Nanobody variants against ImmR

The target was the HTH-type transcriptional regulator ImmR from Anaerotignum, possibly just one domain of it: MLFGEKIAKARKEKGLTQEQLAEMIGVAKSTLTGYEKGNREPDLLKIKKLISILDINPDYLFETERYKEQPNTQPTFSPDTLAVAAEYEAADSRTRNKVRCILDMELVPEQQVPRKQTS

The starting nanobody, numbered sequentially along the chain: QVQLVETGGGLVQAGGSLRLSCVASGGTDGINFMGWFRQAPGKERDFVAGIFLNGDTTYYQDSVKGRFTISRDNAKNTVYLQMNSLKPEDTAVYYCKAYAQPPSSRDQTEDVWGRGTLVTVSS

All structures and outcomes here came from computational prediction, not from experiments.

The first variant combined Y99W, A100L and P103G in CDR3, and predicted binding was weaker than for the starting design. The binder's Tyr99 had rested against target Gln20 and Met24 and hydrogen-bonded to Glu23, Ala100 had bonded to Gln20 through its backbone, and Pro103 had no lasting contact. The variant could not be placed reliably, and no single swap could be blamed.

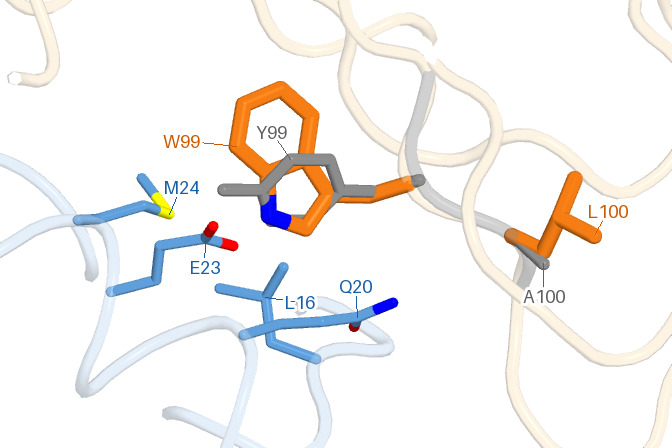
Y99W and A100L near target Gln20, Glu23 and Met24, with old side chains gray, new ones orange and target residues blue. Dashes in these pictures mark polar contacts in a single prediction; the text goes by what most predictions agree on, which may be fewer bonds.

Y59R in CDR2, with Y99W and T109R in CDR3, weakened the modelled interaction. Tyr59 had lain against target Ser52 and Ile53, while Thr109 only grazed Thr17 and Gln20. The new binding mode was uncertain. Arginine might be unwelcome near target Lys48 and Lys49, but that swap was not tested alone.

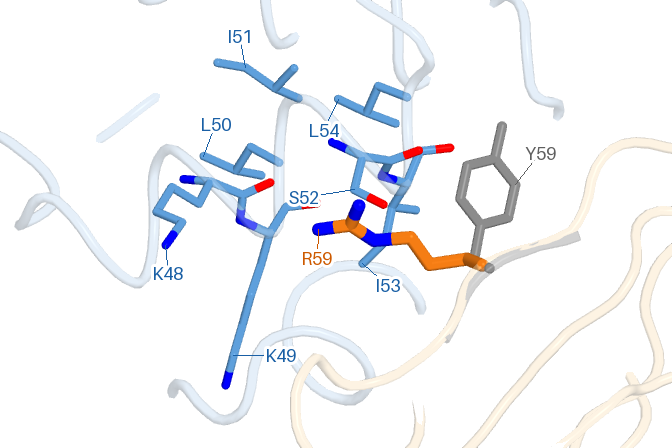
Y59R overlaid on the earlier pose, near target Lys49, Ser52 and Ile53.

T109Y alone was predicted to be harmless, though no gain, and was not kept. The threonine's marginal contacts gave way to a tyrosine with no consistent partner, so the larger ring apparently found nothing to cover. The binder's Asp111 also came close to the like-charged target Glu23.

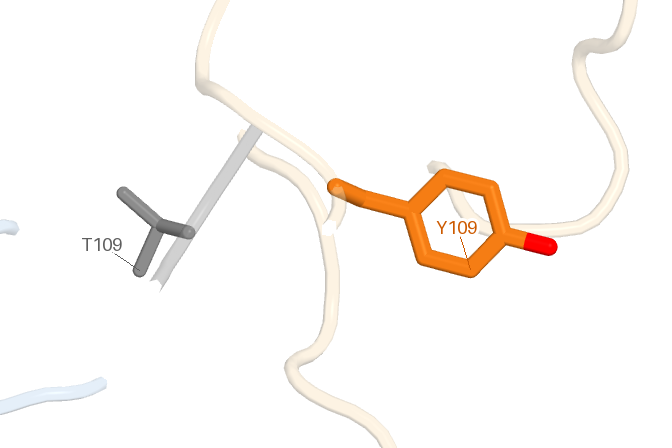
T109Y in the new pose, with no target residue near enough to draw.

With D111S in CDR3, predicted binding was reduced. Asp111 had touched and hydrogen-bonded to target Gln20, and the serine variant found no dependable placement. Serine can hydrogen-bond too, but perhaps lacked the reach or charge needed.

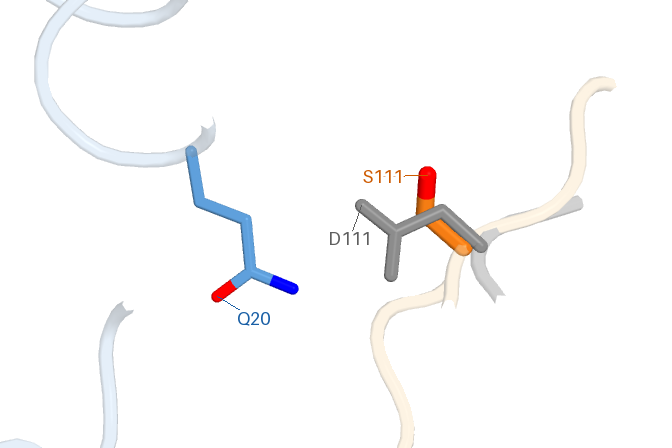
D111S overlaid on the earlier pose, beside target Gln20.

N32D in CDR1 was predicted to be harmful. Asn32 had hydrogen-bonded to the backbone of Gly15, in a target loop. Aspartate has nearly the same shape but cannot donate a hydrogen bond to a backbone carbonyl. That is a plausible explanation, although the variant's position was too uncertain to check it.

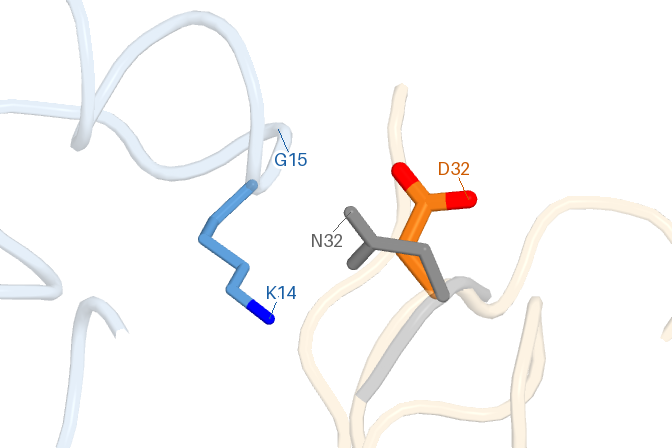
N32D overlaid on the earlier pose, near target Lys14 and Gly15.

Q101H in CDR3 left predicted binding essentially unchanged and was not adopted. Glutamine had only brushed target Gly15, whereas histidine sat against it and hydrogen-bonded to its backbone. However, the binder's Pro102 lost contact with Thr17, which may have offset the gain.

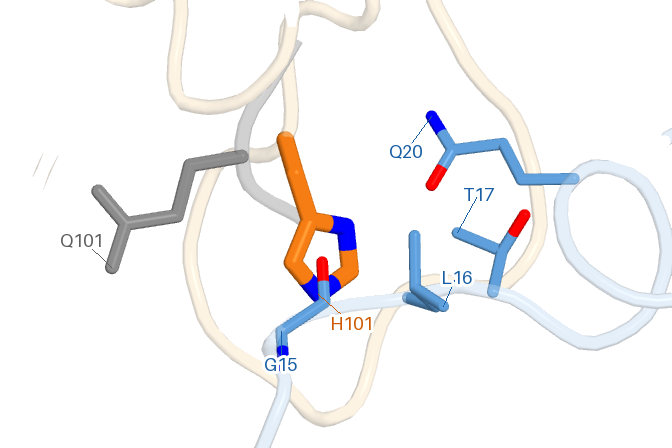
Q101H near target Gly15, Leu16 and Thr17.

Predicted binding was weaker with Y59H, T109N and D111K together. These altered the contact with target Ser52 and Ile53, a peripheral position, and the partner of Gln20, and no clear binding mode emerged. The charge reversal at 111 was a suspect, given the serine result, but was not isolated.

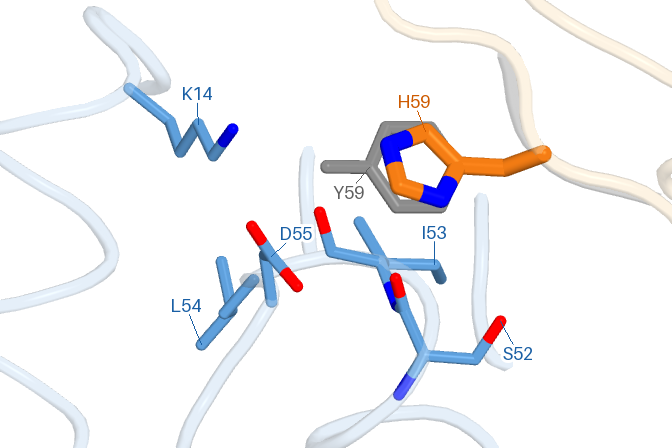
Y59H overlaid on the earlier pose, near target Ser52, Ile53 and Asp55.

D111E also weakened the modelled interaction. Glutamate kept the charge and added one methylene, yet the hydrogen bond to target Gln20 gave way to an uncertain arrangement. Together with D111S, this suggested that aspartate's particular geometry mattered in the starting pose.

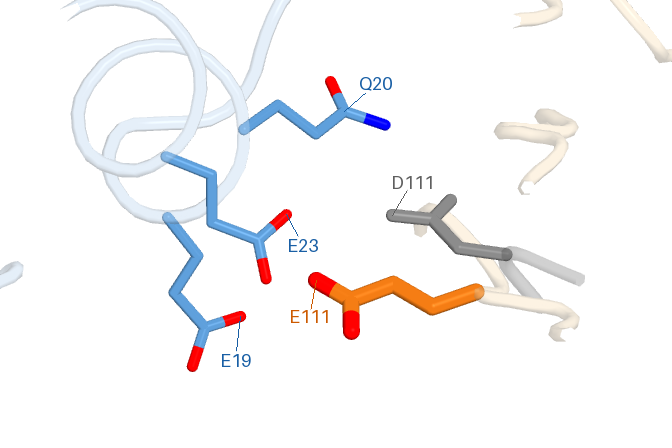
D111E near target Glu19, Gln20 and Glu23.

For Y99K, predicted binding was reduced. Lysine could in principle pair with target Glu23, but the variant had no convincing placement. A flexible chain probably could not replace the broad aromatic surface that had covered Gln20 and Met24.

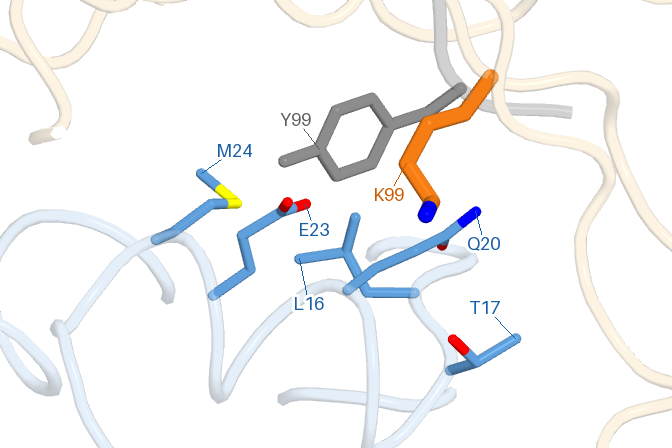
Y99K overlaid on the earlier pose, near target Gln20, Glu23 and Met24.

Y59H alone improved predicted binding, giving a new best design so far. Where tyrosine had simply leaned on target Ser52 and Ile53, histidine kept the Ile53 contact and hydrogen-bonded to the Ser52 backbone. The smaller ring, with its polar nitrogens, seemed to suit this helix end. The result also pointed to the other two swaps as the problem in the earlier Y59H triple.

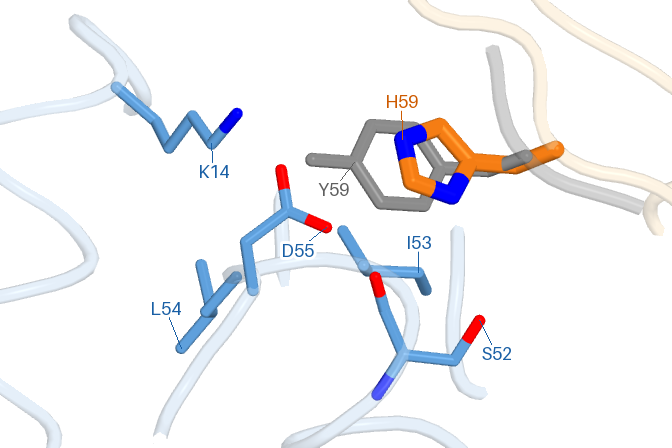
Y59H near target Ser52, Ile53 and Asp55.

On the His59 design, N32D, the CDR2 swap L53W and the reversion H59Y made predicted binding much weaker. The side chains bonding to the target backbone at Gly15 and Ser52 were both replaced, and the complex could not be modelled with confidence. The binder's Leu53 had no regular contact, and the tryptophan's own effect remained unknown.

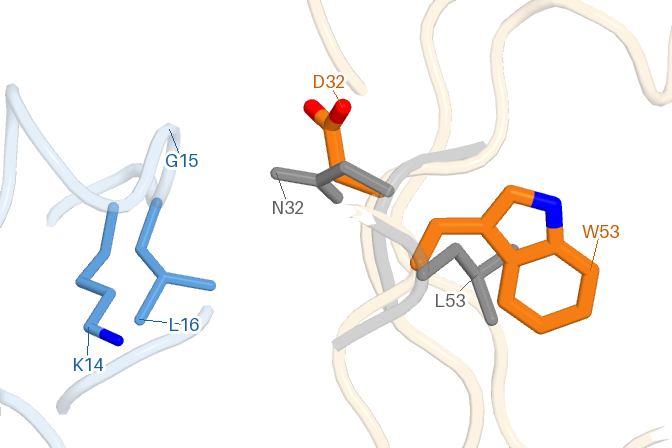
N32D and L53W overlaid on the earlier pose, near target Lys14, Gly15 and Leu16.

The modelled interaction got much weaker with N32D plus S105G and T109Y in CDR3, and the binder's placement was unresolved. Neither Ser105 nor Thr109 had consistently touched the target. Losing Asn32's bond to Gly15 was the likeliest cause, since N32D had been unfavorable alone.

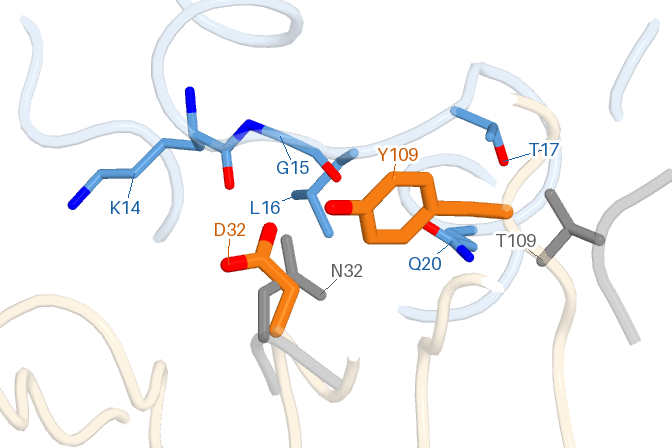
N32D and T109Y overlaid on the earlier pose, near target Gly15, Thr17 and Gln20.

H59Y with D107T and T109Y in CDR3 was predicted to be harmful. Asp107 and Thr109 had no stable target partners, and the variant had no well-defined binding mode. Giving up histidine's bond to target Ser52 may have contributed.

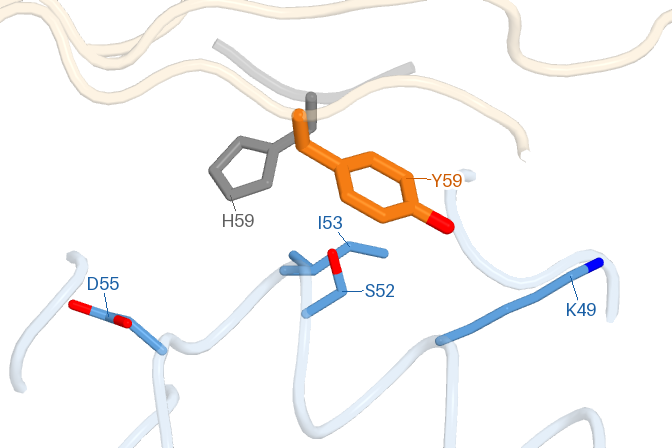
H59Y near target Lys49, Ser52 and Ile53.

F33L in CDR1, together with H59Y and Y99W, made predicted binding stronger, and this became the best design so far. The binder shifted on the target. Phe33 had touched target Met24, whereas Leu33 met Gln20. Tyr59 gave up histidine's Ser52 bond, but nestled among Lys14, Leu16, Met24 and Ile53 and hydrogen-bonded to the Lys14 backbone. Trp99 kept the Gln20 and Met24 contacts and the Glu23 hydrogen bond, while losing tyrosine's Leu16 contact and its bond to the Gln20 backbone.

The binder's framework took on more work, with Phe47 reaching target Ile53 and the backbones of Tyr60 and Asp62 bonding to Ser52. Meanwhile Asn32 let go of Gly15, and Phe52 left Lys14 and Leu16. H59Y and Y99W had both appeared in poorer variants, so their value probably depended on this new arrangement, and no single swap could take the credit.

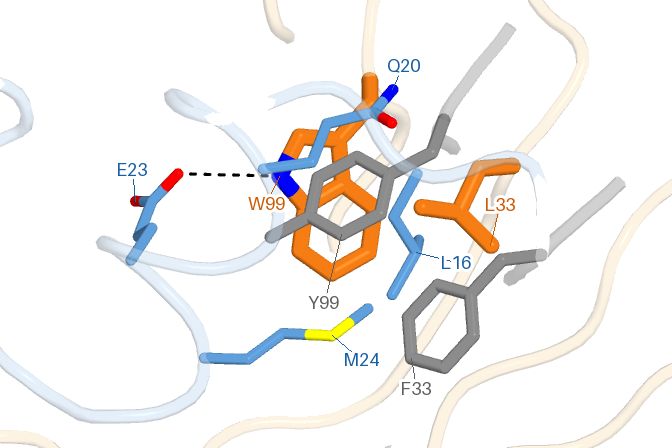
Y99W and F33L near target Leu16, Gln20, Glu23 and Met24.

W99A on that design greatly reduced predicted binding. A methyl group could neither cover target Gln20 and Met24 nor hydrogen-bond to Glu23, and no reliable complex was found. As with Y99K, the inference was that this helix face needed a large ring with a polar group.

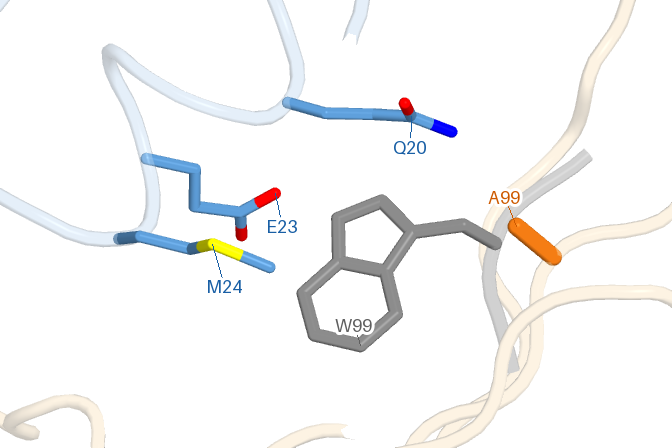
W99A overlaid on the earlier pose, near target Gln20, Glu23 and Met24.

Y59S was predicted to be very harmful, leaving the binding mode in doubt. Serine kept a hydroxyl, but was presumably too short to reach the target's Lys14 backbone or fill the largely nonpolar patch of Leu16, Met24 and Ile53.

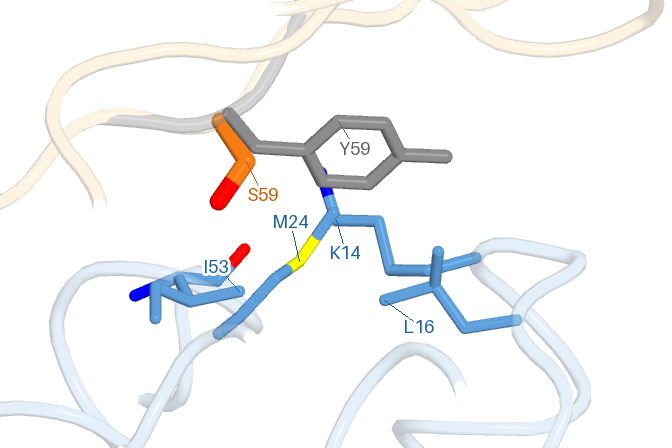
Y59S overlaid on the earlier pose, near target Lys14, Leu16, Met24 and Ile53.

With F52K in CDR2, predicted binding was much stronger, and the swap was kept. Since the shift, Phe52 had had no regular partner. Lysine lay against target Gly15 and hydrogen-bonded to its backbone, restoring a link to the loop that Asn32 had left. A long, flexible donor likely suited that exposed backbone better than a nonpolar ring.

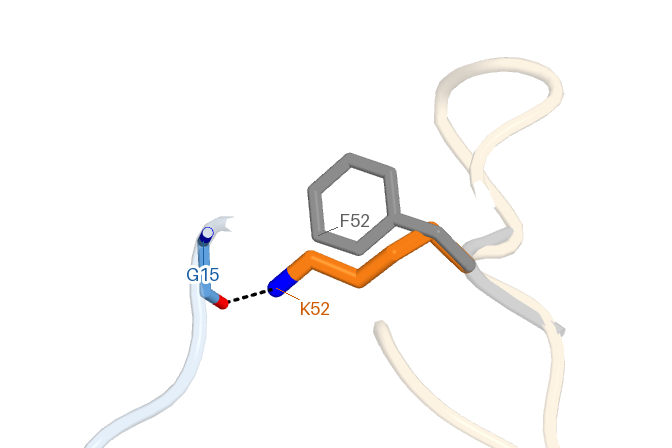
F52K beside target Gly15.

That variant was the best overall, carrying F33L, F52K and Y99W relative to the start, with a confidently modelled interface and far stronger predicted binding: QVQLVETGGGLVQAGGSLRLSCVASGGTDGINLMGWFRQAPGKERDFVAGIKLNGDTTYYQDSVKGRFTISRDNAKNTVYLQMNSLKPEDTAVYYCKAWAQPPSSRDQTEDVWGRGTLVTVSS

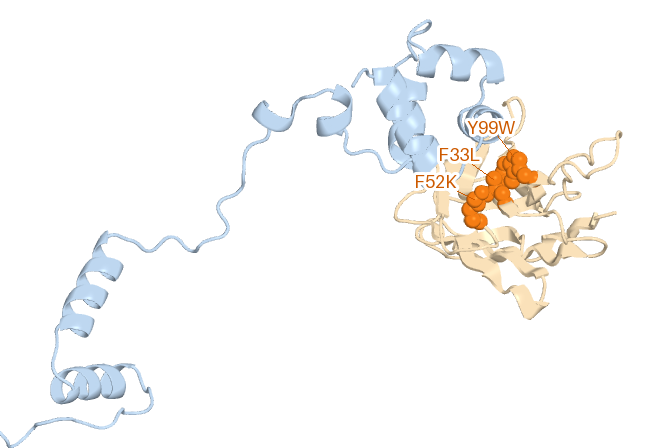
The final complex, with the target pale blue, the binder pale orange and the changed side chains as orange spheres.

For this target, the predictions favor three anchors. The first is a large aromatic hydrogen-bond donor at binder position 99, covering target Gln20 and Met24 and bonding to Glu23, supported by the binder's Leu33, Phe37 and a salt bridge from Lys97. The second is a ring at 59, with tyrosine filling the Leu16, Met24 and Ile53 patch beside the binder's Phe47 in the final pose, and histidine preferred in the original one. The third is a donor for the Gly15 backbone, supplied first by Asn32 and finally by Lys52.

Around these, the final model paired binder Asp62 with target Lys48 and binder Lys65 with target Asp55, while binder Thr57 and Thr58 met Lys14, though none of these was varied. The predictions argue against small side chains at 59 or 99, lysine at 99 and aspartate at 32, and show no benefit from bulk at 109. Asp111 did poorly when replaced in the original pose, but ended up near the like-charged Glu23, so its value in the final pose remained untested.